Engineer: A loop phenylalanine on our target, phenylacetate-CoA oxygenase subunit PaaC, lies against greasy side chains of a helical minibinder.

The target is: MSDASDDHVYLSLADGQEDGDAQWAFGTGFEDPLHGVDQSVRPGTDTAALTACLLALGDDALVGAQRLAQWCTRAPELEEEVALANIGLDLLGQARLLYARCGQVDGTGRSEDAYAYFRDPAEFRNVRLTELPNGDFAFSVTRLLALSAWRLALFGQLASAADPVLAAVAAKGVPELTYHRQFAAEWAIRLGDGTEESHRRMRAAVDAVAPWLDELFADGLFTGHPEFAVDMAAVREETEAVLRQVLTAAGLDRPEDRPAPDPMDPAPSGAEGGRPHGGGRTGEHTEHLAPLLAELQSVARAHPEATW

The starting binder is: MKRISQIVSFFIYIFNRIIERYLEAKDPEERRRAIKLLKSLLKLFDQFSPEDQDVIIKQVEEYIERKMEKR

Here is the predicted structure of the unmutated complex.
Amino acid sequence: MSDASDDHVYLSLADGQEDGDAQWAFGTGFEDPLHGVDQSVRPGTDTAALTACLLALGDDALVGAQRLAQWCTRAPELEEEVALANIGLDLLGQARLLYARCGQVDGTGRSEDAYAYFRDPAEFRNVRLTELPNGDFAFSVTRLLALSAWRLALFGQLASAADPVLAAVAAKGVPELTYHRQFAAEWAIRLGDGTEESHRRMRAAVDAVAPWLDELFADGLFTGHPEFAVDMAAVREETEAVLRQVLTAAGLDRPEDRPAPDPMDPAPSGAEGGRPHGGGRTGEHTEHLAPLLAELQSVARAHPEATW
Amino acid sequence: MKRISQIVSFFIYIFNRIIERYLEAKDPEERRRAIKLLKSLLKLFDQFSPEDQDVIIKQVEEYIERKMEKR
């Protein structure tokens, strides 16, 4: 529980907390967070299943981080701009570790940067929710709440994964995701209990996000593998309980009459190319992914000779 | 040979968005906000390695040159 002063609760994350997290998570991004972890690949590992899991979680984080970075200069206040960017940096740190493990597990030895910058959209395995345009702040807050609640519930179980690197990434990610979820929950409540307009926007945001949630809980990727033991029904139950609790506190405890919209029907705001057949876990993305990847990959692809 | 890391690329992206906001600002308060954000971000610059600092400088200079050519 944070006891930060009333004056600078979120700005103190940038200023008063710079000795730790305000160092822009450089400690987590530049240090070896896997120190002491046995990074060999266990005999008998289903390397295809482990690689698919790592890649999907890395892609969710990378794509989500880029959408958060786009809020810089556009969020309601300075402290939110810094906080969203720091959340994005946490997710980048997770993506780097997950991608590096992919190269170890699949035997290619490729670096985390190869996965981040030199794959085309069809090779990405992020869920489609992560790639949708940011919309208004209410949409992005609602998306962050859903994604962080889901990812936290999943990482809580993956901390016990048989693969020691995946388990360590998950364990270190839990406190990060706890903060991400709390940040999004507090904003969802503030917007829902704010003005009539902010409440209306939150209602619309909940309705717009809802069709994309089932993709998070697709089973075939995270269950039934000796490398990790995920109870996806429990992940869904925990995620949905958090969402209900937060939405109730925000005065939004029941999306009006659309609790389970058909994801095959009208695309949510800005997602017209998004068809749910197979989804992002199988490389079928909305029209929004390709421009986003072009943006985040542009510098690295313009200078592939590694003179940097 | 060094590639641009995800962290460095993220920093460059954020920096360039702040610059764009400053250049497109329509009033002094928007410019002041952009400057405050830039100052906060620049506190982190010294924490990068010298090699990463050189990459950041080069990429930001290229971005600024492109924006100024279009103006």

Analyst: That is target F26. All structures and binding effects here are computed predictions, not measurements. Substitutions are always in the binder, and the partners they touch belong to the target.

Engineer: What about Y13H with L37I? In helix 1, Y13 touches A69 and hydrogen-bonds to E295; in helix 2, L37 meets L78 and E81.

Analyst: Predicted affinity is far lower, and no reliable pose emerges. Histidine may fall short of E295, or isoleucine may fit poorly.

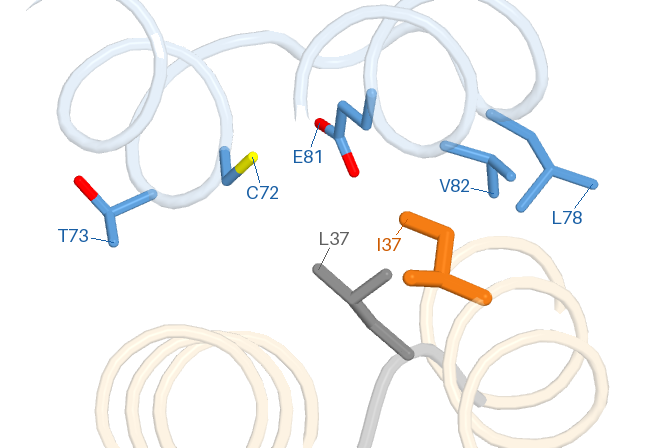
L37I near target L78 and E81, with the old side chain gray, the new orange and target residues blue. Here and below, any dashes link polar atoms that lie close in one sampled model; some don't hold up in repeat predictions, and the text doesn't count them.

Engineer: And Q6R with R17E? In helix 1, Q6 touches L92, R96, A116 and Y117, while R17 hydrogen-bonds to the Q70 and C72 backbones near positive R74.

Analyst: Predicted affinity is about unchanged. The pose shifts, bringing R6 to L62, F118 and L293, and E17 to T73. New contacts may offset lost ones.

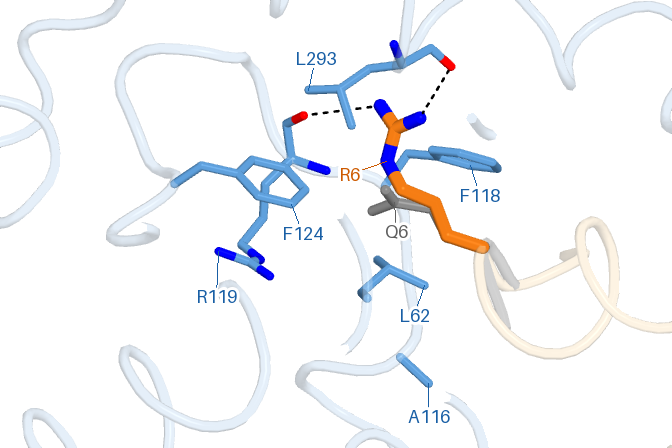
Q6R near target L62, F118 and L293, with the old binder overlaid on the new pose.

Engineer: What if R17I replaces that same arginine, alongside K2F, where the loop lysine grazes A306, T307 and W308?

Analyst: The modelled interaction holds about level. F2 reaches P304, I17 makes little contact, and binder Y13 hydrogen-bonds to Q70. The arginine's bonds seem replaceable.

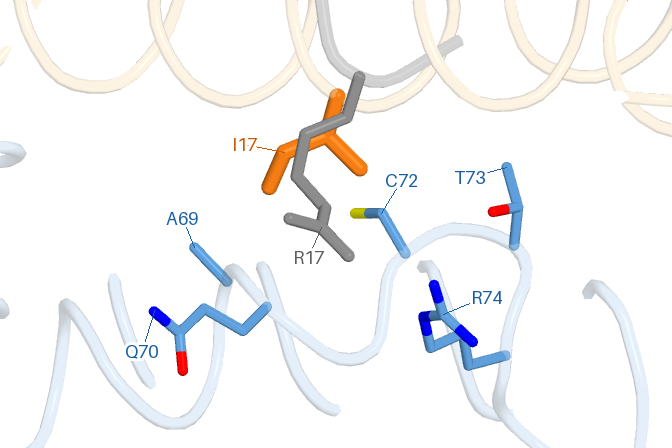
R17I beside target A69, Q70 and C72.

Engineer: How about Y13T, at the tyrosine bonded to E295, plus E62N, where helix 3 brushes H303?

Analyst: Again, predicted affinity hardly moves. T13 keeps A69, and binder I14 gains W24 and F26, possibly compensating for the missing hydrogen bond.

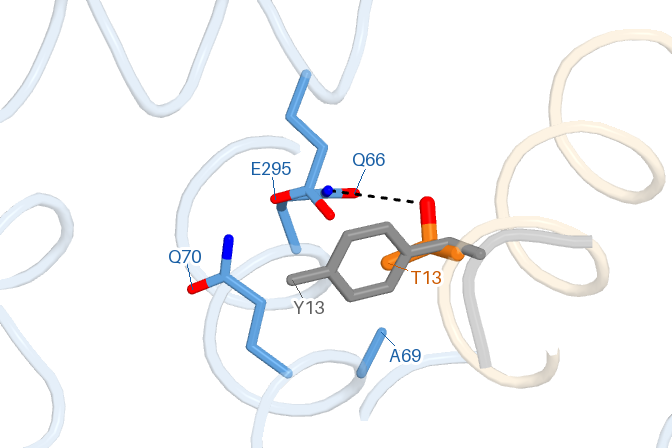
Y13T beside target A69 and E295.

Engineer: And I14A with R33K? I14 rests on A69 and C72. R33, in helix 2, forms a salt bridge with E81 and bonds to the A75 backbone.

Analyst: The modelled interaction gets much weaker, with no dependable placement. Alanine offers less hydrophobic surface and lysine fewer hydrogen-bonding options; either could matter.

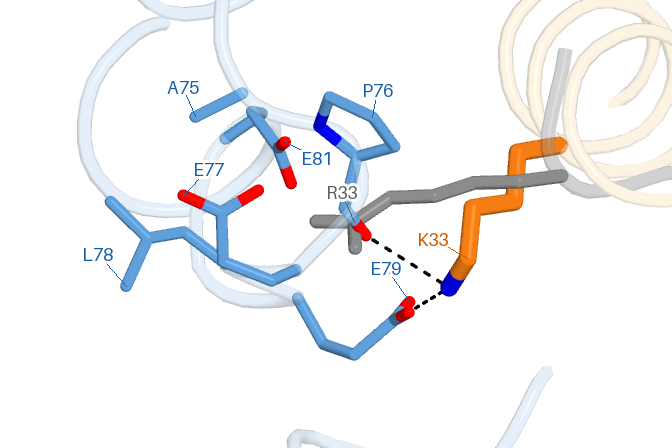
R33K near target A75 and E81.

Engineer: Suppose R33N replaces that bridging arginine, with V55E at a helix 3 position lacking steady contact?

Analyst: Predicted affinity is lower, and the pose is uncertain. Short, neutral asparagine cannot form the salt bridge, though the added glutamate may also contribute.

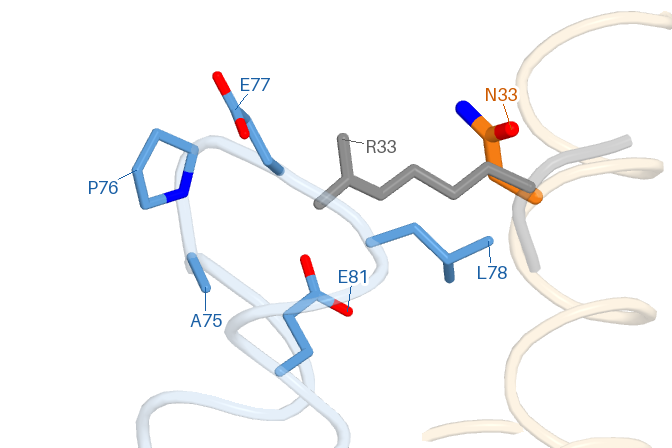
R33N near target E77 and E81.

Engineer: What do K2A and R17D do, at the lysine skimming W308 and the arginine bonded to Q70 and C72?

Analyst: They lower predicted affinity, leaving no trustworthy pose. Aspartate suits helices poorly, which might distinguish it from glutamate and isoleucine here, but K2A cannot be excluded.

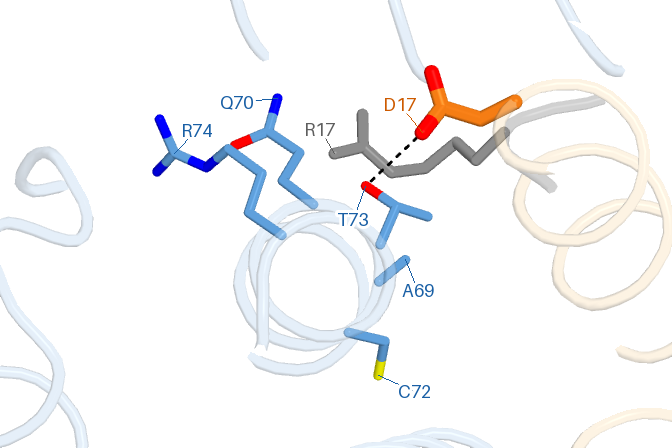
R17D near target Q70, C72 and R74.

Engineer: And L44M with Q47W in helix 2? L44 lies against W24 and F26, and Q47 against Q23.

Analyst: The modelled interaction weakens. M44 keeps the same partners and W47 meets G27, so the contacts offer no clear explanation.

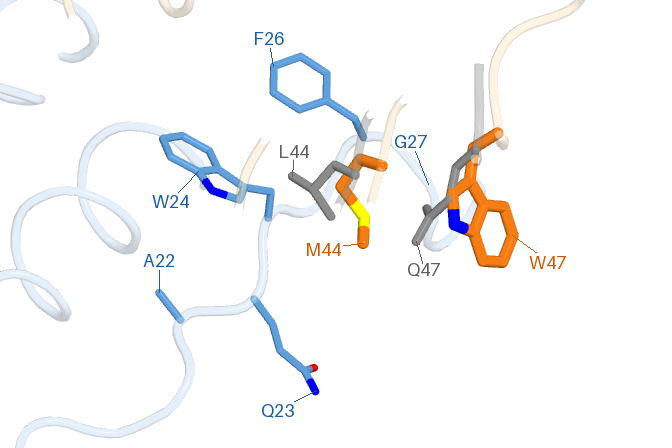
Q47W and L44M near target Q23, W24, F26 and G27.

Engineer: What about F10Y with D52N? F10, in helix 1, sits among A65, A69, G88, L89 and L92; D52, in helix 3, has no stable partner.

Analyst: Predicted affinity is higher, so this mutant replaces the start as the best design so far. Y10 keeps that packing, adds F26 and hydrogen-bonds to the A85 backbone. Binder R21 also gains a salt bridge to E81, and binder S40 a hydrogen bond to W24. The hydroxyl plausibly anchors the ring, while N52 stays unengaged, though neither substitution is tested alone.

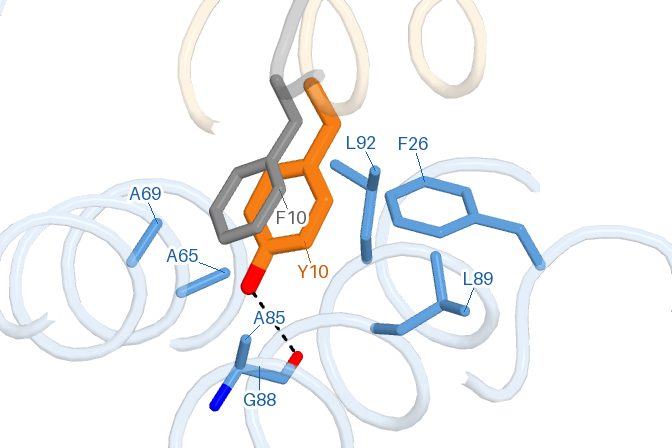
F10Y among target F26, A85, L89 and L92.

Engineer: Carrying both forward, what about R21E with R33Q? R21, in helix 1, touches T73 and A75, and both arginines pair with E81.

Analyst: Predicted affinity drops. E21 retains T73 and Q33 only grazes L78. Losing both salt bridges and putting an acid near target E81 is the likely cost.

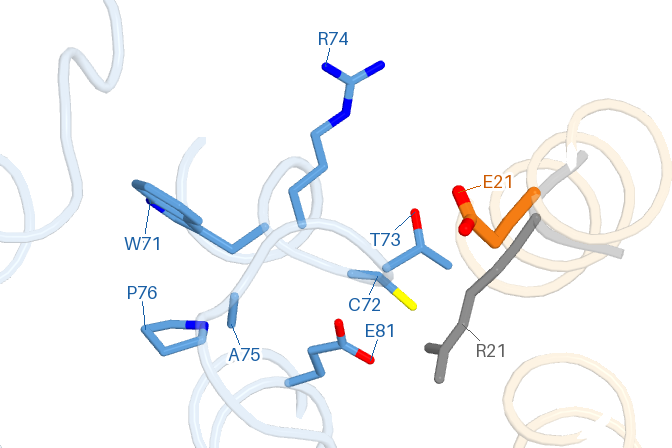
R21E near target T73, A75 and E81.

Engineer: And I7V with R17L? In the best design so far, these helix 1 residues touch F26 and T73, respectively.

Analyst: The modelled interaction is about as strong. V7 meets F26 and F30, and L17 meets Q70. Binder R21 loses its salt bridge, perhaps balanced by new hydrogen bonds from binder Y10 and Y13.

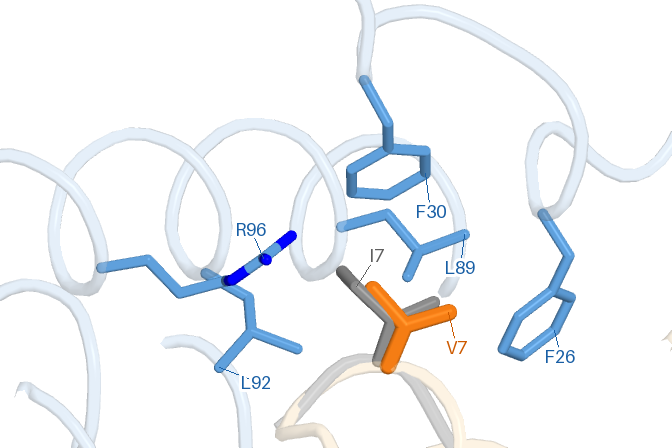
I7V beside target F26 and F30.

Engineer: How do L37H and L41E fare? In helix 2, L37 leans on E81, and L41 on W24 and F26.

Analyst: Predicted affinity is lower. The pose shifts, and although H37 hydrogen-bonds to E81, E41 finds no lasting partner. Binder Y10 and F11 lose F26, suggesting that a charge suits this aromatic patch poorly.

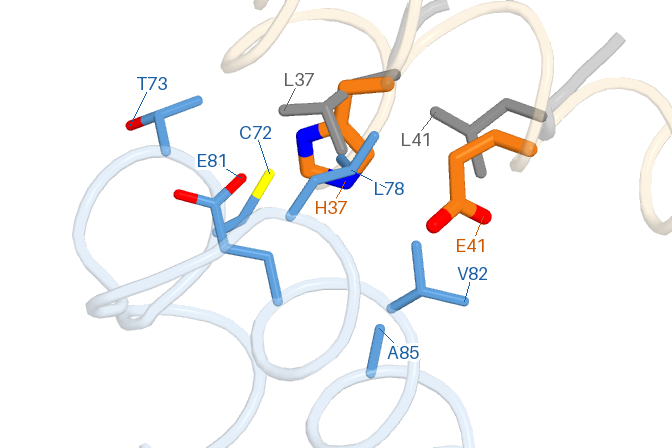
L37H and L41E with target C72, L78 and E81, the old binder overlaid on the new pose.

Engineer: What about L41Y at that same aromatic patch, with K58M, where helix 3 makes no consistent contact?

Analyst: The modelled interaction gets weaker. In a shifted pose, Y41 meets L13 and A85 instead, while M58 remains free. Binder Y10, F11 and I14 lose contacts with the patch, so tyrosine may be too bulky here.

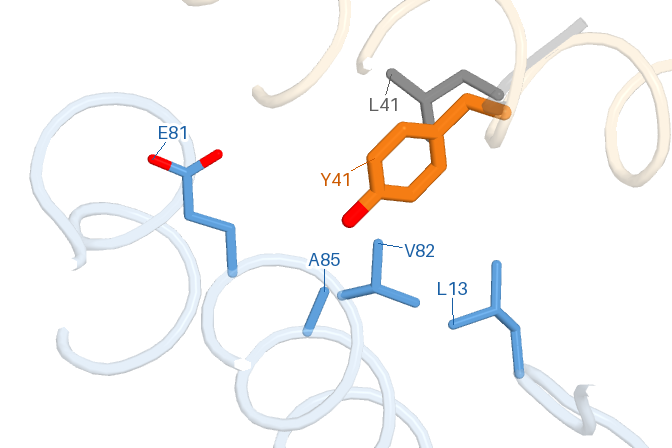
L41Y near target L13 and A85, with the old binder overlaid on the new pose.

Engineer: And Q6R with L37K? Q6 still touches L92, R96, A116 and Y117, and L37 touches E81.

Analyst: Predicted affinity falls sharply, with no credible pose. Target R96 might repel arginine, but the earlier Q6R mutant holds level, so L37K or the different background may matter more.

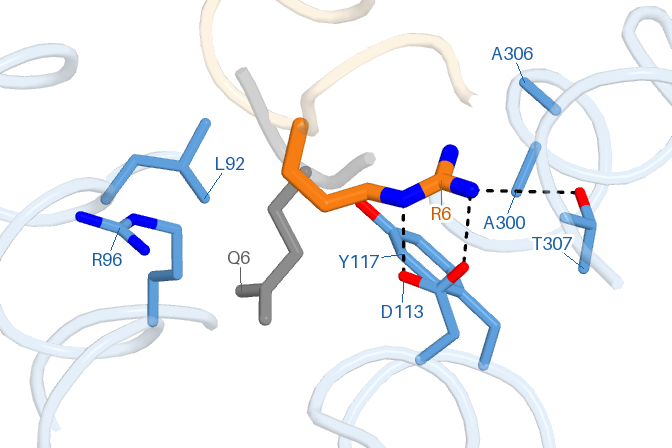
Q6R near target L92, R96 and Y117.

Engineer: What about Q6M among those same neighbours, with K36E, where helix 2 brushes D19?

Analyst: The modelled interaction gets much stronger, and both substitutions are kept. M6 retains glutamine's partners and adds A95, Y99 and E112, while binder R3 gains a salt bridge to E112. Flexible, nonpolar methionine probably fills this pocket better. E36 has no steady contact, but its charge could contribute.

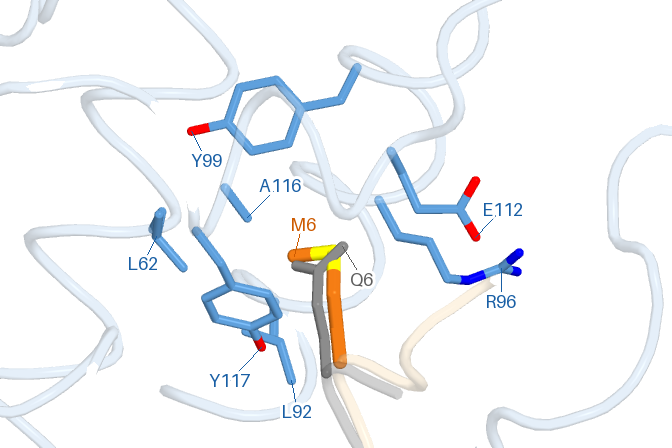
Q6M among target L92, Y99, E112 and Y117.

Engineer: Which design is best overall?

Analyst: The one carrying Q6M, F10Y, K36E and D52N, with a confidently modelled interface and far higher predicted affinity than the start: MKRISMIVSYFIYIFNRIIERYLEAKDPEERRRAIELLKSLLKLFDQFSPENQDVIIKQVEEYIERKMEKR

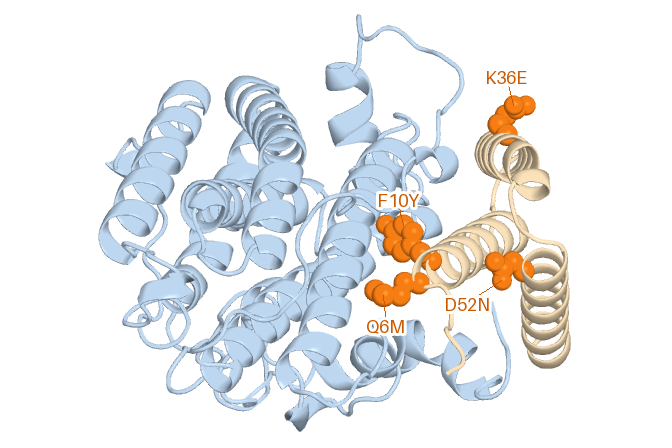
The final complex, with the target pale blue, the binder pale orange and side chains differing from the start as orange spheres.

Engineer: What does this target want from a binder?

Analyst: The predictions favor methionine at binder position 6, against target L92, Y99 and Y117, and tyrosine at 10, combining ring packing with backbone hydrogen bonding. They favor hydrophobic residues at 7, 11, 14, 41 and 44 around target W24 and F26, leucine at 37, and arginines at 21 and 33 facing target E81. Binder positions 13 and 17 tolerate some replacements, but not every mutant there holds level. Since substitutions come in pairs, these assignments remain inferences, as does what to avoid: removing the arginines at 21 and 33, shrinking 14, replacing leucine at 37, or putting charge or bulk at 41.